Student: What surface does this minibinder cover on 4a-hydroxytetrahydrobiopterin dehydratase from Anaerolineaceae?

The target is: MSQWERVENVPFNDPKEGYLKTLTILPGLGMEIWKTREIANLILARKNMGDHSIQCNIMFNFNNTVSISMDSEVDDERTLDELASKILAAISG

The starting binder is: MSKEEREELIAIARQAKLRLRRGPDRNVYLLVKVFGKLFPKYEDELMEVLDKFLEDPEAKRRLARIIRRILRELKEEEEEEEEE

The two are predicted to dock like this:
């Protein structure tokens, strides 16, 4: 089991803007959005890896950053970092 | 509570914990407010602290202690379920 947490700068002055964009991005990365809390700009998603899933929690902050937290039962930290990097690249693009 | 409800509560508490050290406090406020409505066991305790959170450093420290306790309890329950 491993955990990954990262806070990164994003080009959104309004965190709701980043939240709304991320809702459109995650399905294209093979992720299921299973809960959203719009008032908190929070997205709960997961990616099915076949024999396990990765839980991914994304929240946009009022200081032009995003917080990404991931948990996996089986782990290669590299896999989590690669997924987070894909998410961040798509958000910024 | 369901597995998904526990996972959501853990996610919210982790996001709040992450920001208590670095900010921004507005995000912590929103997370705790959502958490209290989802987990009534802690709602009154959290709301009492939340009313003072932005003005009183002691309320912020108390909130940190509450969040750490909640996370410990939720993760212990998760571990017990995984062992079954």
């Amino acid at each position: 089991m491993s955990q990954w947490e990262r806070v990164e700068n994003v080009p959104f002055n309004d965190p709701k803007e980043g939240y709304l964009k991320t809702l459109t991005i995650l399905p294209g990365l093979g992720m299921e959005i299973w809960k959203t809390r719009e008032i908190a700009n929070l997205i709960l998603a997961r990616k099915n890896m076949g024999d396990h899933s990765i839980q991914c929690n994304i929240m946009f902050n009022f200081n032009n950053t995003v917080s990404i937290s991931m948990d996996s039962e089986v782990d290669d930290e590299r896999t989590l970092d690669e997924l987070a990097s894909k998410i961040l690249a798509a958000i910024s693009g | 509570m369901s597995k998904e409800e526990r996972e959501e509560l853990i996610a919210i508490a982790r996001q709040a914990k992450l920001r208590l050290r670095r900010g921004p406090d507005r995000n912590v406020y929103l997370l705790v407010k959502v958490f209290g409505k989802l987990f009534p066991k802690y709602e009154d305790e959290l709301m009492e602290v939340l009313d003072k959170f932005l003005e009183d450093p002691e309320a912020k420290r108390r909130l940190a202690r509450i969040i750490r306790r909640i996370l410990r309890e939720l993760k212990e329950e998760e571990e017990e379920e995984e062992e079954e």

Tutor: Its first two helices lie across a surface made mostly of strands. There the target offers nonpolar side chains, including Trp34, Leu44 and Met59, and charged ones, including Glu5, Lys35, Arg37 and Asp71, with Phe62 on an adjoining loop. The structures and every gain or loss in binding are computed, and none is confirmed by measurement.

Student: Would N27F hurt how this binder sticks to the target?

Tutor: Yes, it's predicted to hurt badly. Binder Asn27, on helix 2, rests against target Met59, Asn61 and Phe62 and hydrogen bonds to the backbone of Phe60 and Phe62. Phenylalanine cannot make those bonds and is probably too bulky. The mutant has no reliable bound structure.

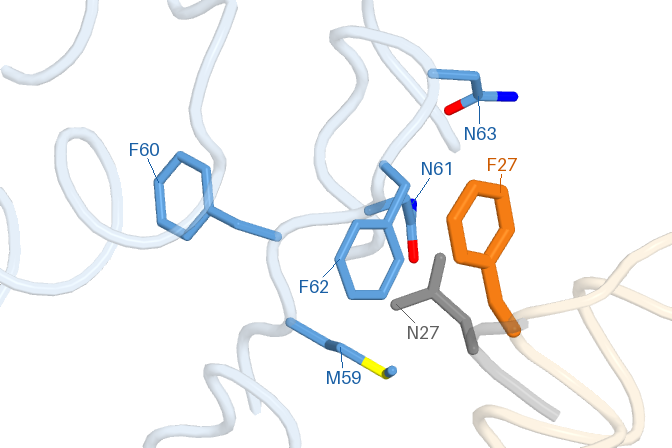
N27F is shown near target Met59, Phe60, Asn61 and Phe62, with the old side chain gray, the new one orange and target residues blue. Dashes in these pictures mark polar contacts in a single prediction; a bond that most other predictions lack is treated as absent in the text.

Student: Tell me if R14F, P24V and L38R together compromise binding.

Tutor: Yes, predicted binding is severely compromised. Originally, binder Arg14 forms salt bridges with target Glu5 and Asp71, Pro24 meets the target's Phe62 loop, and Leu38 touches target Arg37. Losing salt bridges and bringing positive charges together could both hurt, but the mutant cannot be placed dependably, and no substitution is isolated.

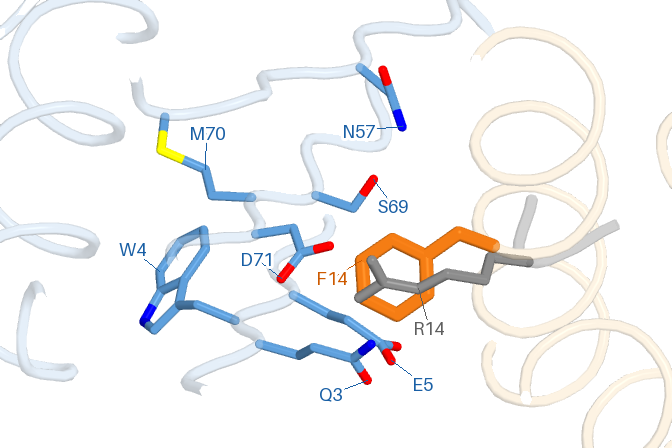
R14F is shown with target Glu5, Asn57 and Asp71.

Student: Quick question: do E4R, E8K and L38F make it bind better?

Tutor: No, it's expected to bind far worse, with no convincing docked arrangement. On helix 1, binder Glu4 pairs with target Arg46, and Glu8 with target Arg37, which binder Leu38 also touches. Reversing both charges plausibly turns attraction into repulsion, though the phenylalanine's share is unknown.

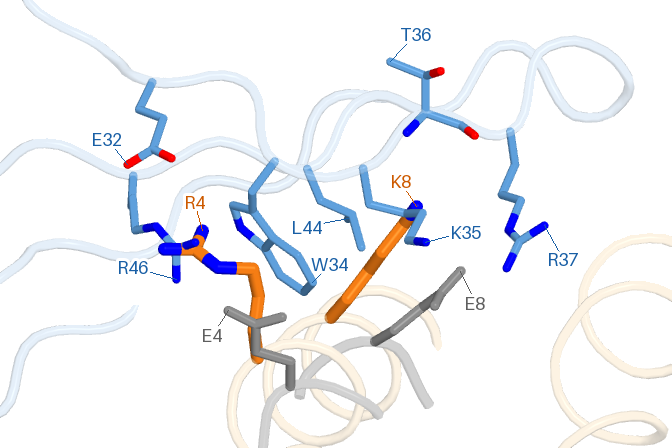
E8K and E4R are laid onto the earlier design's pose, near target Trp34, Lys35, Arg37 and Arg46.

Student: Would R14H with N27Y hurt?

Tutor: Yes, it should hurt greatly, and where this mutant sits is uncertain. Histidine is a short, mostly neutral replacement for binder Arg14 facing target Glu5 and Asp71, while tyrosine may crowd the target backbone that binder Asn27 bonds to.

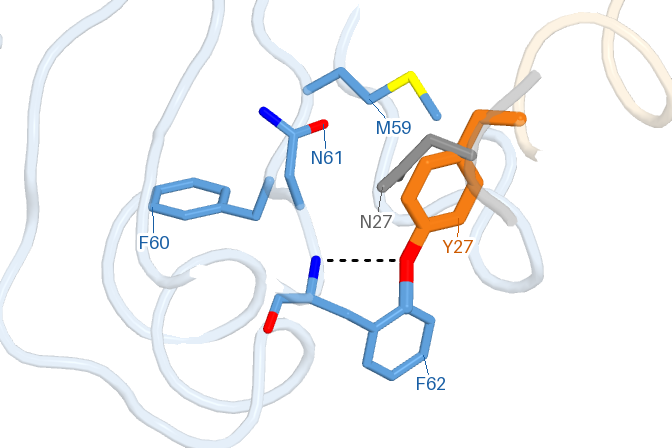
N27Y is shown beside target Met59, Phe60, Asn61 and Phe62.

Student: Tell me if K75H compromises binding.

Tutor: No, predicted binding is about the same. Binder Lys75, on helix 4, only grazes target Gln3, and histidine makes no lasting contact. Binder Val34 loses touch with target Arg37 at little apparent cost. The starting design remains the running best.

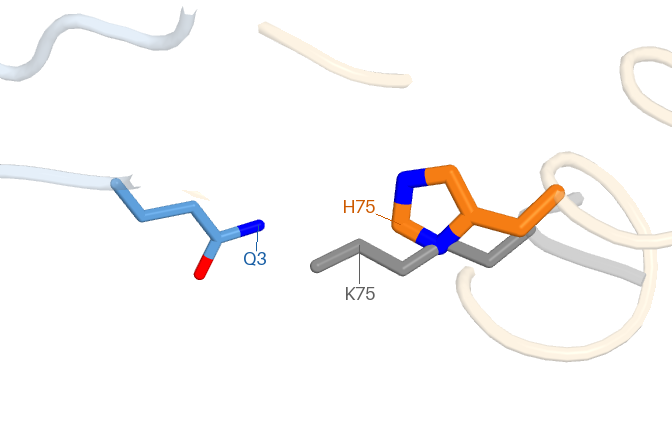
K75H is shown with target Gln3.

Student: Does Q15M make it bind better?

Tutor: Yes, predicted binding goes up greatly. Binder Gln15, on helix 1, touches target Met59 and hydrogen bonds to the backbone of Asn57. Methionine gives up that bond but lies against both residues, suggesting that a flexible, nonpolar chain suits this patch better. Binder Arg19 also trades a hydrogen bond to target Asn61 for a salt bridge with Glu5. This mutant becomes the running best.

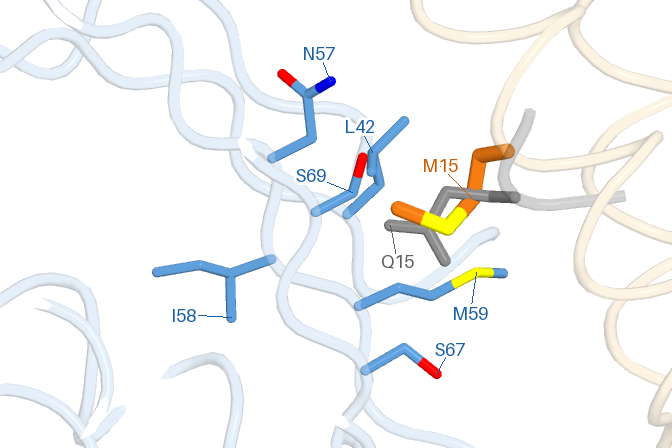
Q15M is shown among target Leu42, Asn57, Met59 and Ser67.

Student: Would adding E4K hurt?

Tutor: Yes, it's predicted to hurt a lot. Binder residue 4 touches target Trp34 as either glutamate or lysine, so that contact explains little. Positive charge may be unwelcome near target Lys35 and Arg46. Binder Arg19 also loses its bridge to target Glu5.

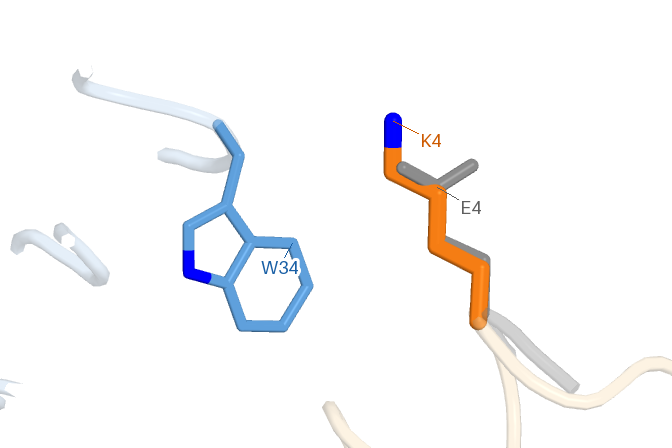
E4K is shown beside target Trp34.

Student: Tell me if L30Y with L31I compromises binding.

Tutor: Yes, modelled binding falls sharply. Binder Leu30 nestles against target Ile39, Ala40 and Phe62, whereas tyrosine keeps only Phe62. Binder residue 31 touches target Met59 either way. The ring may fit poorly, but isoleucine could contribute too.

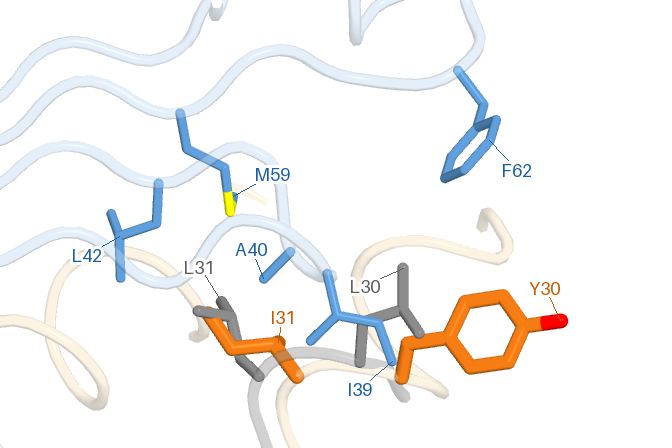
L30Y and L31I are shown with target Ile39, Ala40, Met59 and Phe62.

Student: Do E7R and E8D improve binding?

Tutor: No, predicted binding is far worse, with no trustworthy placement. In the running best, binder Glu7 pairs with target Arg46, and Glu8 with target Lys35 and Arg37. One substitution reverses a charge and the other shortens a side chain, so either could disrupt those pairs.

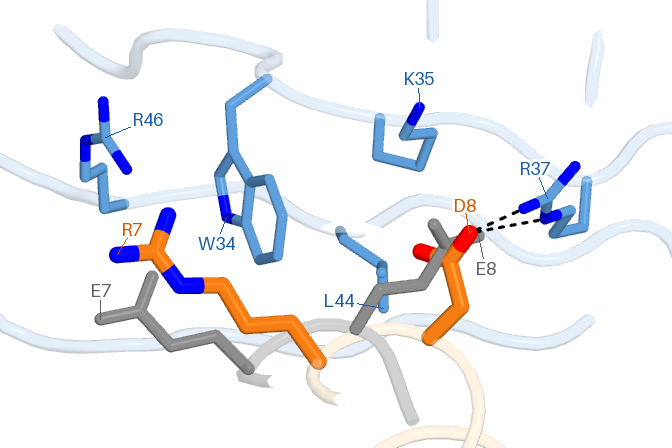
E8D and E7R are shown near target Lys35, Arg37 and Arg46.

Student: Would L18K hurt how it sticks?

Tutor: No, the prediction shows no real effect. Binder Leu18 touches target Glu5, and lysine adds a salt bridge there. However, binder Glu8 and Ala11 lose contact with target Leu44, perhaps offsetting the gain. Leucine stays.

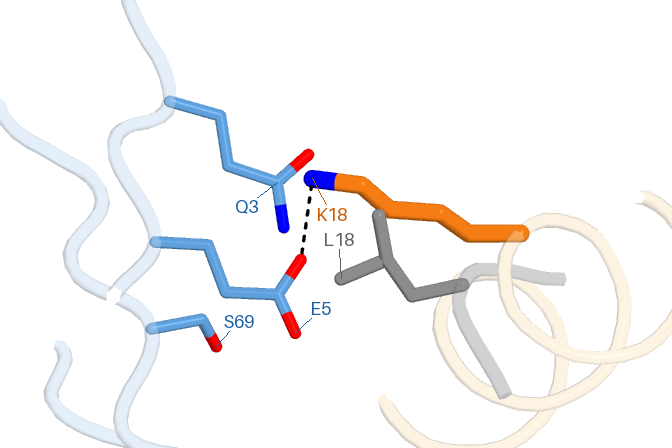
L18K is shown with target Gln3, Glu5 and Ser69.

Student: Tell me if I12W compromises binding.

Tutor: Yes, it's predicted to weaken it. Binder Ile12 only brushes target Leu42, while tryptophan reaches Arg37, Ala40, Leu42 and Met59. Yet binder Glu8 loses target Trp34, and binder Arg19 its bridge to target Glu5. The large ring may gain contacts by displacing its neighbours.

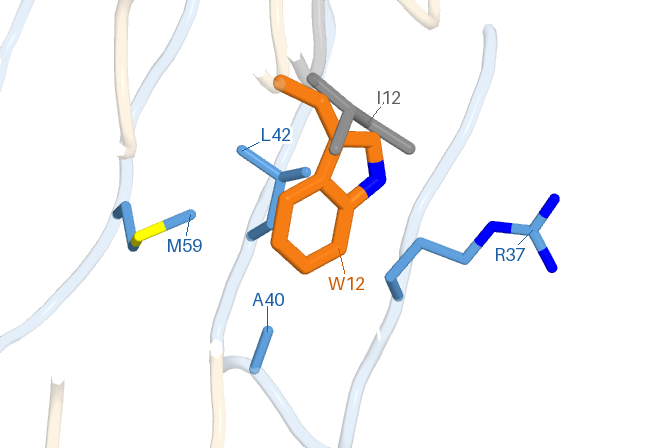
I12W is shown among target Arg37, Ala40, Leu42 and Met59.

Student: Quick question: do E8S and N27Q make it bind better?

Tutor: No, it should bind far worse, and no clear complex emerges. Serine lacks the charge that binder Glu8 offers target Lys35 and Arg37. Glutamine keeps the amide of binder Asn27, but may be too long beside target Phe60, Asn61 and Phe62. Their effects can't be separated here.

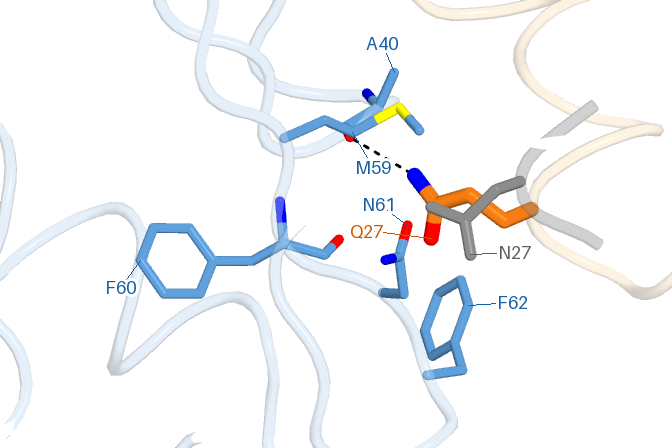
N27Q is shown near target Met59, Phe60, Asn61 and Phe62.

Student: Would E8D alone hurt?

Tutor: Yes, it's predicted to hurt severely, leaving no dependable bound structure. Besides bridging to target Lys35 and Arg37, binder Glu8 lies against target Trp34, Lys35 and Leu44. Aspartate has the same charge but is one carbon shorter, so reach appears essential.

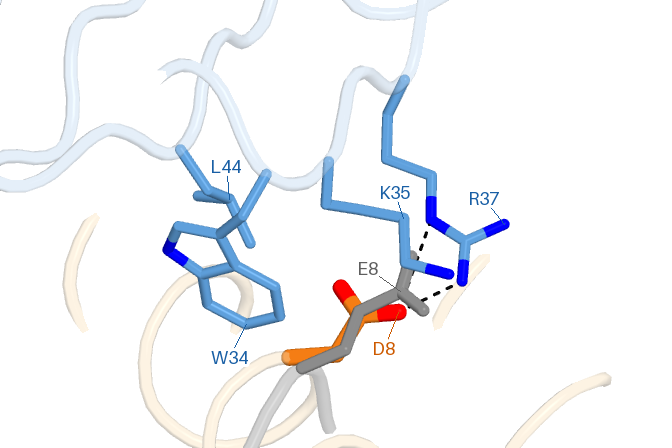
E8D is shown with target Trp34, Lys35, Arg37 and Leu44.

Student: Tell me if E8K, R14K and L18M compromise binding.

Tutor: Yes, computed binding drops steeply, and the mutant's position is unresolved. Lysine preserves the charge of binder Arg14 facing target Asp71, and methionine keeps binder position 18 nonpolar beside target Glu5. E8K, facing target Lys35 and Arg37, is the likeliest cause, though it isn't isolated.

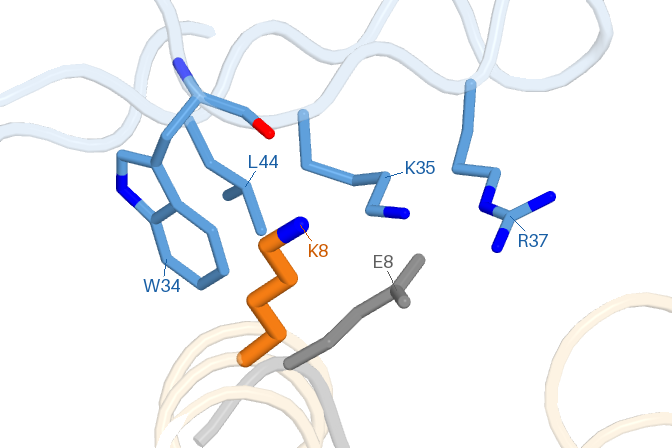
E8K is laid onto the earlier design's pose beside target Trp34, Lys35, Arg37 and Leu44.

Student: Do E4F, E8K and R26A improve binding?

Tutor: No, expected binding is far worse, again without a credible placement. Binder Glu8 can no longer supply its salt bridges. The contacts of binder Glu4 with target Trp34 and binder Arg26 with target Phe62 may suffer as well.

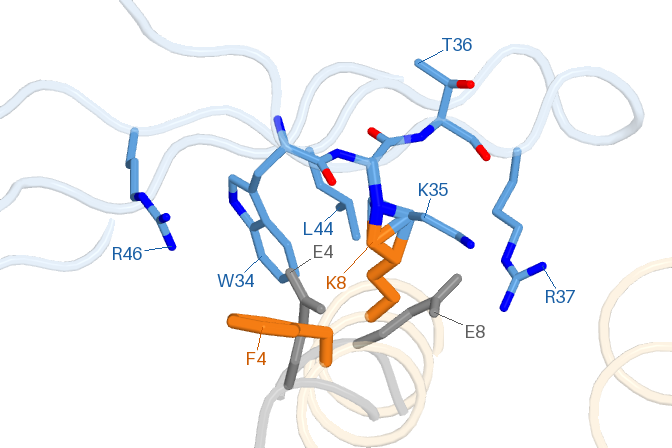
E8K and E4F are shown near target Trp34, Lys35, Arg37 and Arg46.

Student: Would R14K with R19N hurt?

Tutor: No, it's actually predicted to help. Binder Lys14 keeps the salt bridge to target Asp71 but lets go of Gln3. Binder Asn19 gives up arginine's bridge to target Glu5, keeps the hydrogen bond to Ser67, adds one to Asn61 and touches Met59. Binder Leu18 and Arg22 now meet target Val7, so the shorter side chains may let helix 1 settle closer. Both substitutions join Q15M in the running best and share the credit.

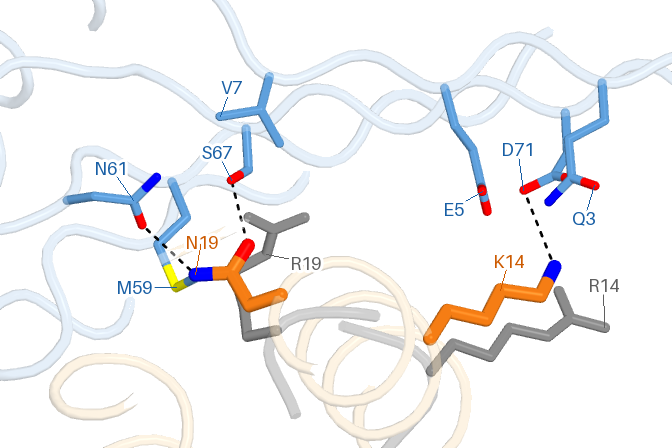
R19N and R14K are shown with target Glu5, Met59, Asn61, Ser67 and Asp71.

Student: Tell me if K14R, R26G and L30V compromise binding.

Tutor: No, predicted binding is essentially intact. Binder Arg14 adds a bridge to target Glu5, and Val30 touches target Ala40 as well as Phe62. Binder Gly26 nearly loses target Phe62, and hydrogen bonds from binder Asn19 to target Asn61 and binder Asn27 to target Phe60 disappear. Gains and losses may cancel, and nothing is carried forward.

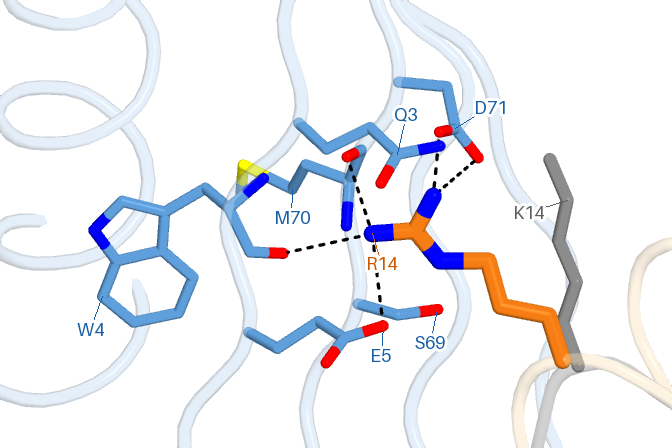
K14R is shown near target Gln3, Glu5 and Asp71.

Student: Do K17R, N27S and L31T make it bind better?

Tutor: Yes, predicted binding goes up. Binder Lys17 has no stable partner, whereas arginine bridges to target Glu5. Binder Ser27 loses asparagine's backbone bonds but still touches target Met59 and hydrogen bonds to Asn61, so those backbone bonds seem dispensable here. Binder Thr31 keeps leucine's contact with target Met59, and binder Met15 gains target Leu42 and Ile58, although Asn19 on the binder loses its bond to target Asn61. The substitutions enter the running best together, their separate contributions unknown.

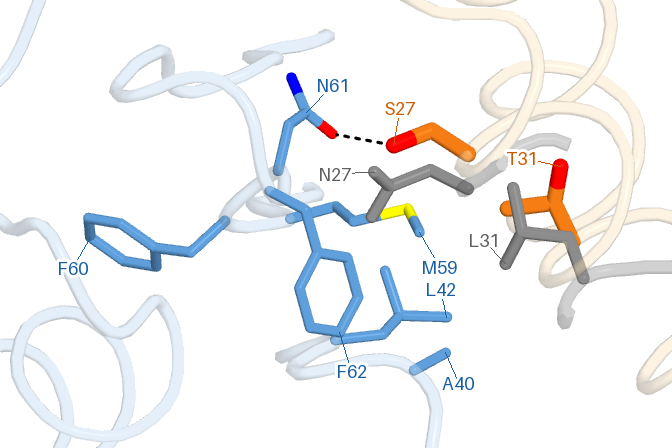
N27S and L31T are shown with target Leu42, Met59, Asn61 and Phe62.

Student: Which design is best overall?

Tutor: The one carrying R14K, Q15M, K17R, R19N, N27S and L31T, which is predicted to bind far better than the start.

Its sequence is: MSKEEREELIAIAKMARLNLRRGPDRSVYLTVKVFGKLFPKYEDELMEVLDKFLEDPEAKRRLARIIRRILRELKEEEEEEEEE

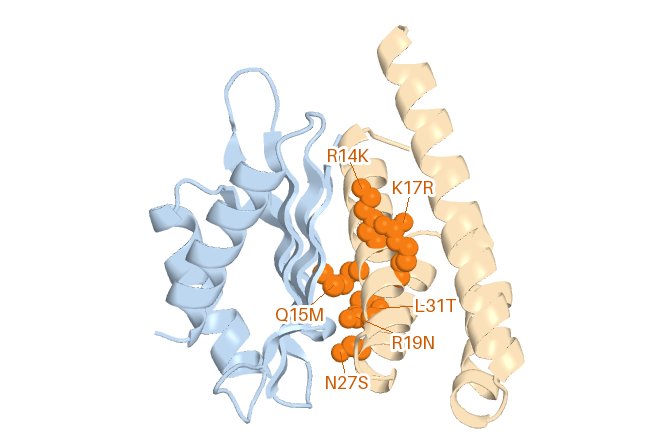
The final complex is shown with the target pale blue, the binder pale orange and side chains that differ from the start as orange spheres.

Student: So what does this target want from a binder?

Tutor: On helix 1, the predictions most clearly favor glutamate at binder position 8, long enough to reach target Lys35 and Arg37, and methionine at 15, against target Asn57 and Met59. From combined substitutions, they also favor positive side chains at binder positions 14 and 17, facing target Asp71 and Glu5, and asparagine at 19, bonding to target Ser67.

On helix 2, they favor a small polar residue at binder position 27 beside target Asn61, a modest aliphatic one at 30 against target Phe62, and leucine or threonine at 31 against target Met59.

They argue against shortening binder Glu8, placing positive charge at positions 4 or 8, and introducing aromatic bulk at 12, 27 and possibly 30. Extra contacts alone do not ensure better predicted binding, since others can be lost in exchange.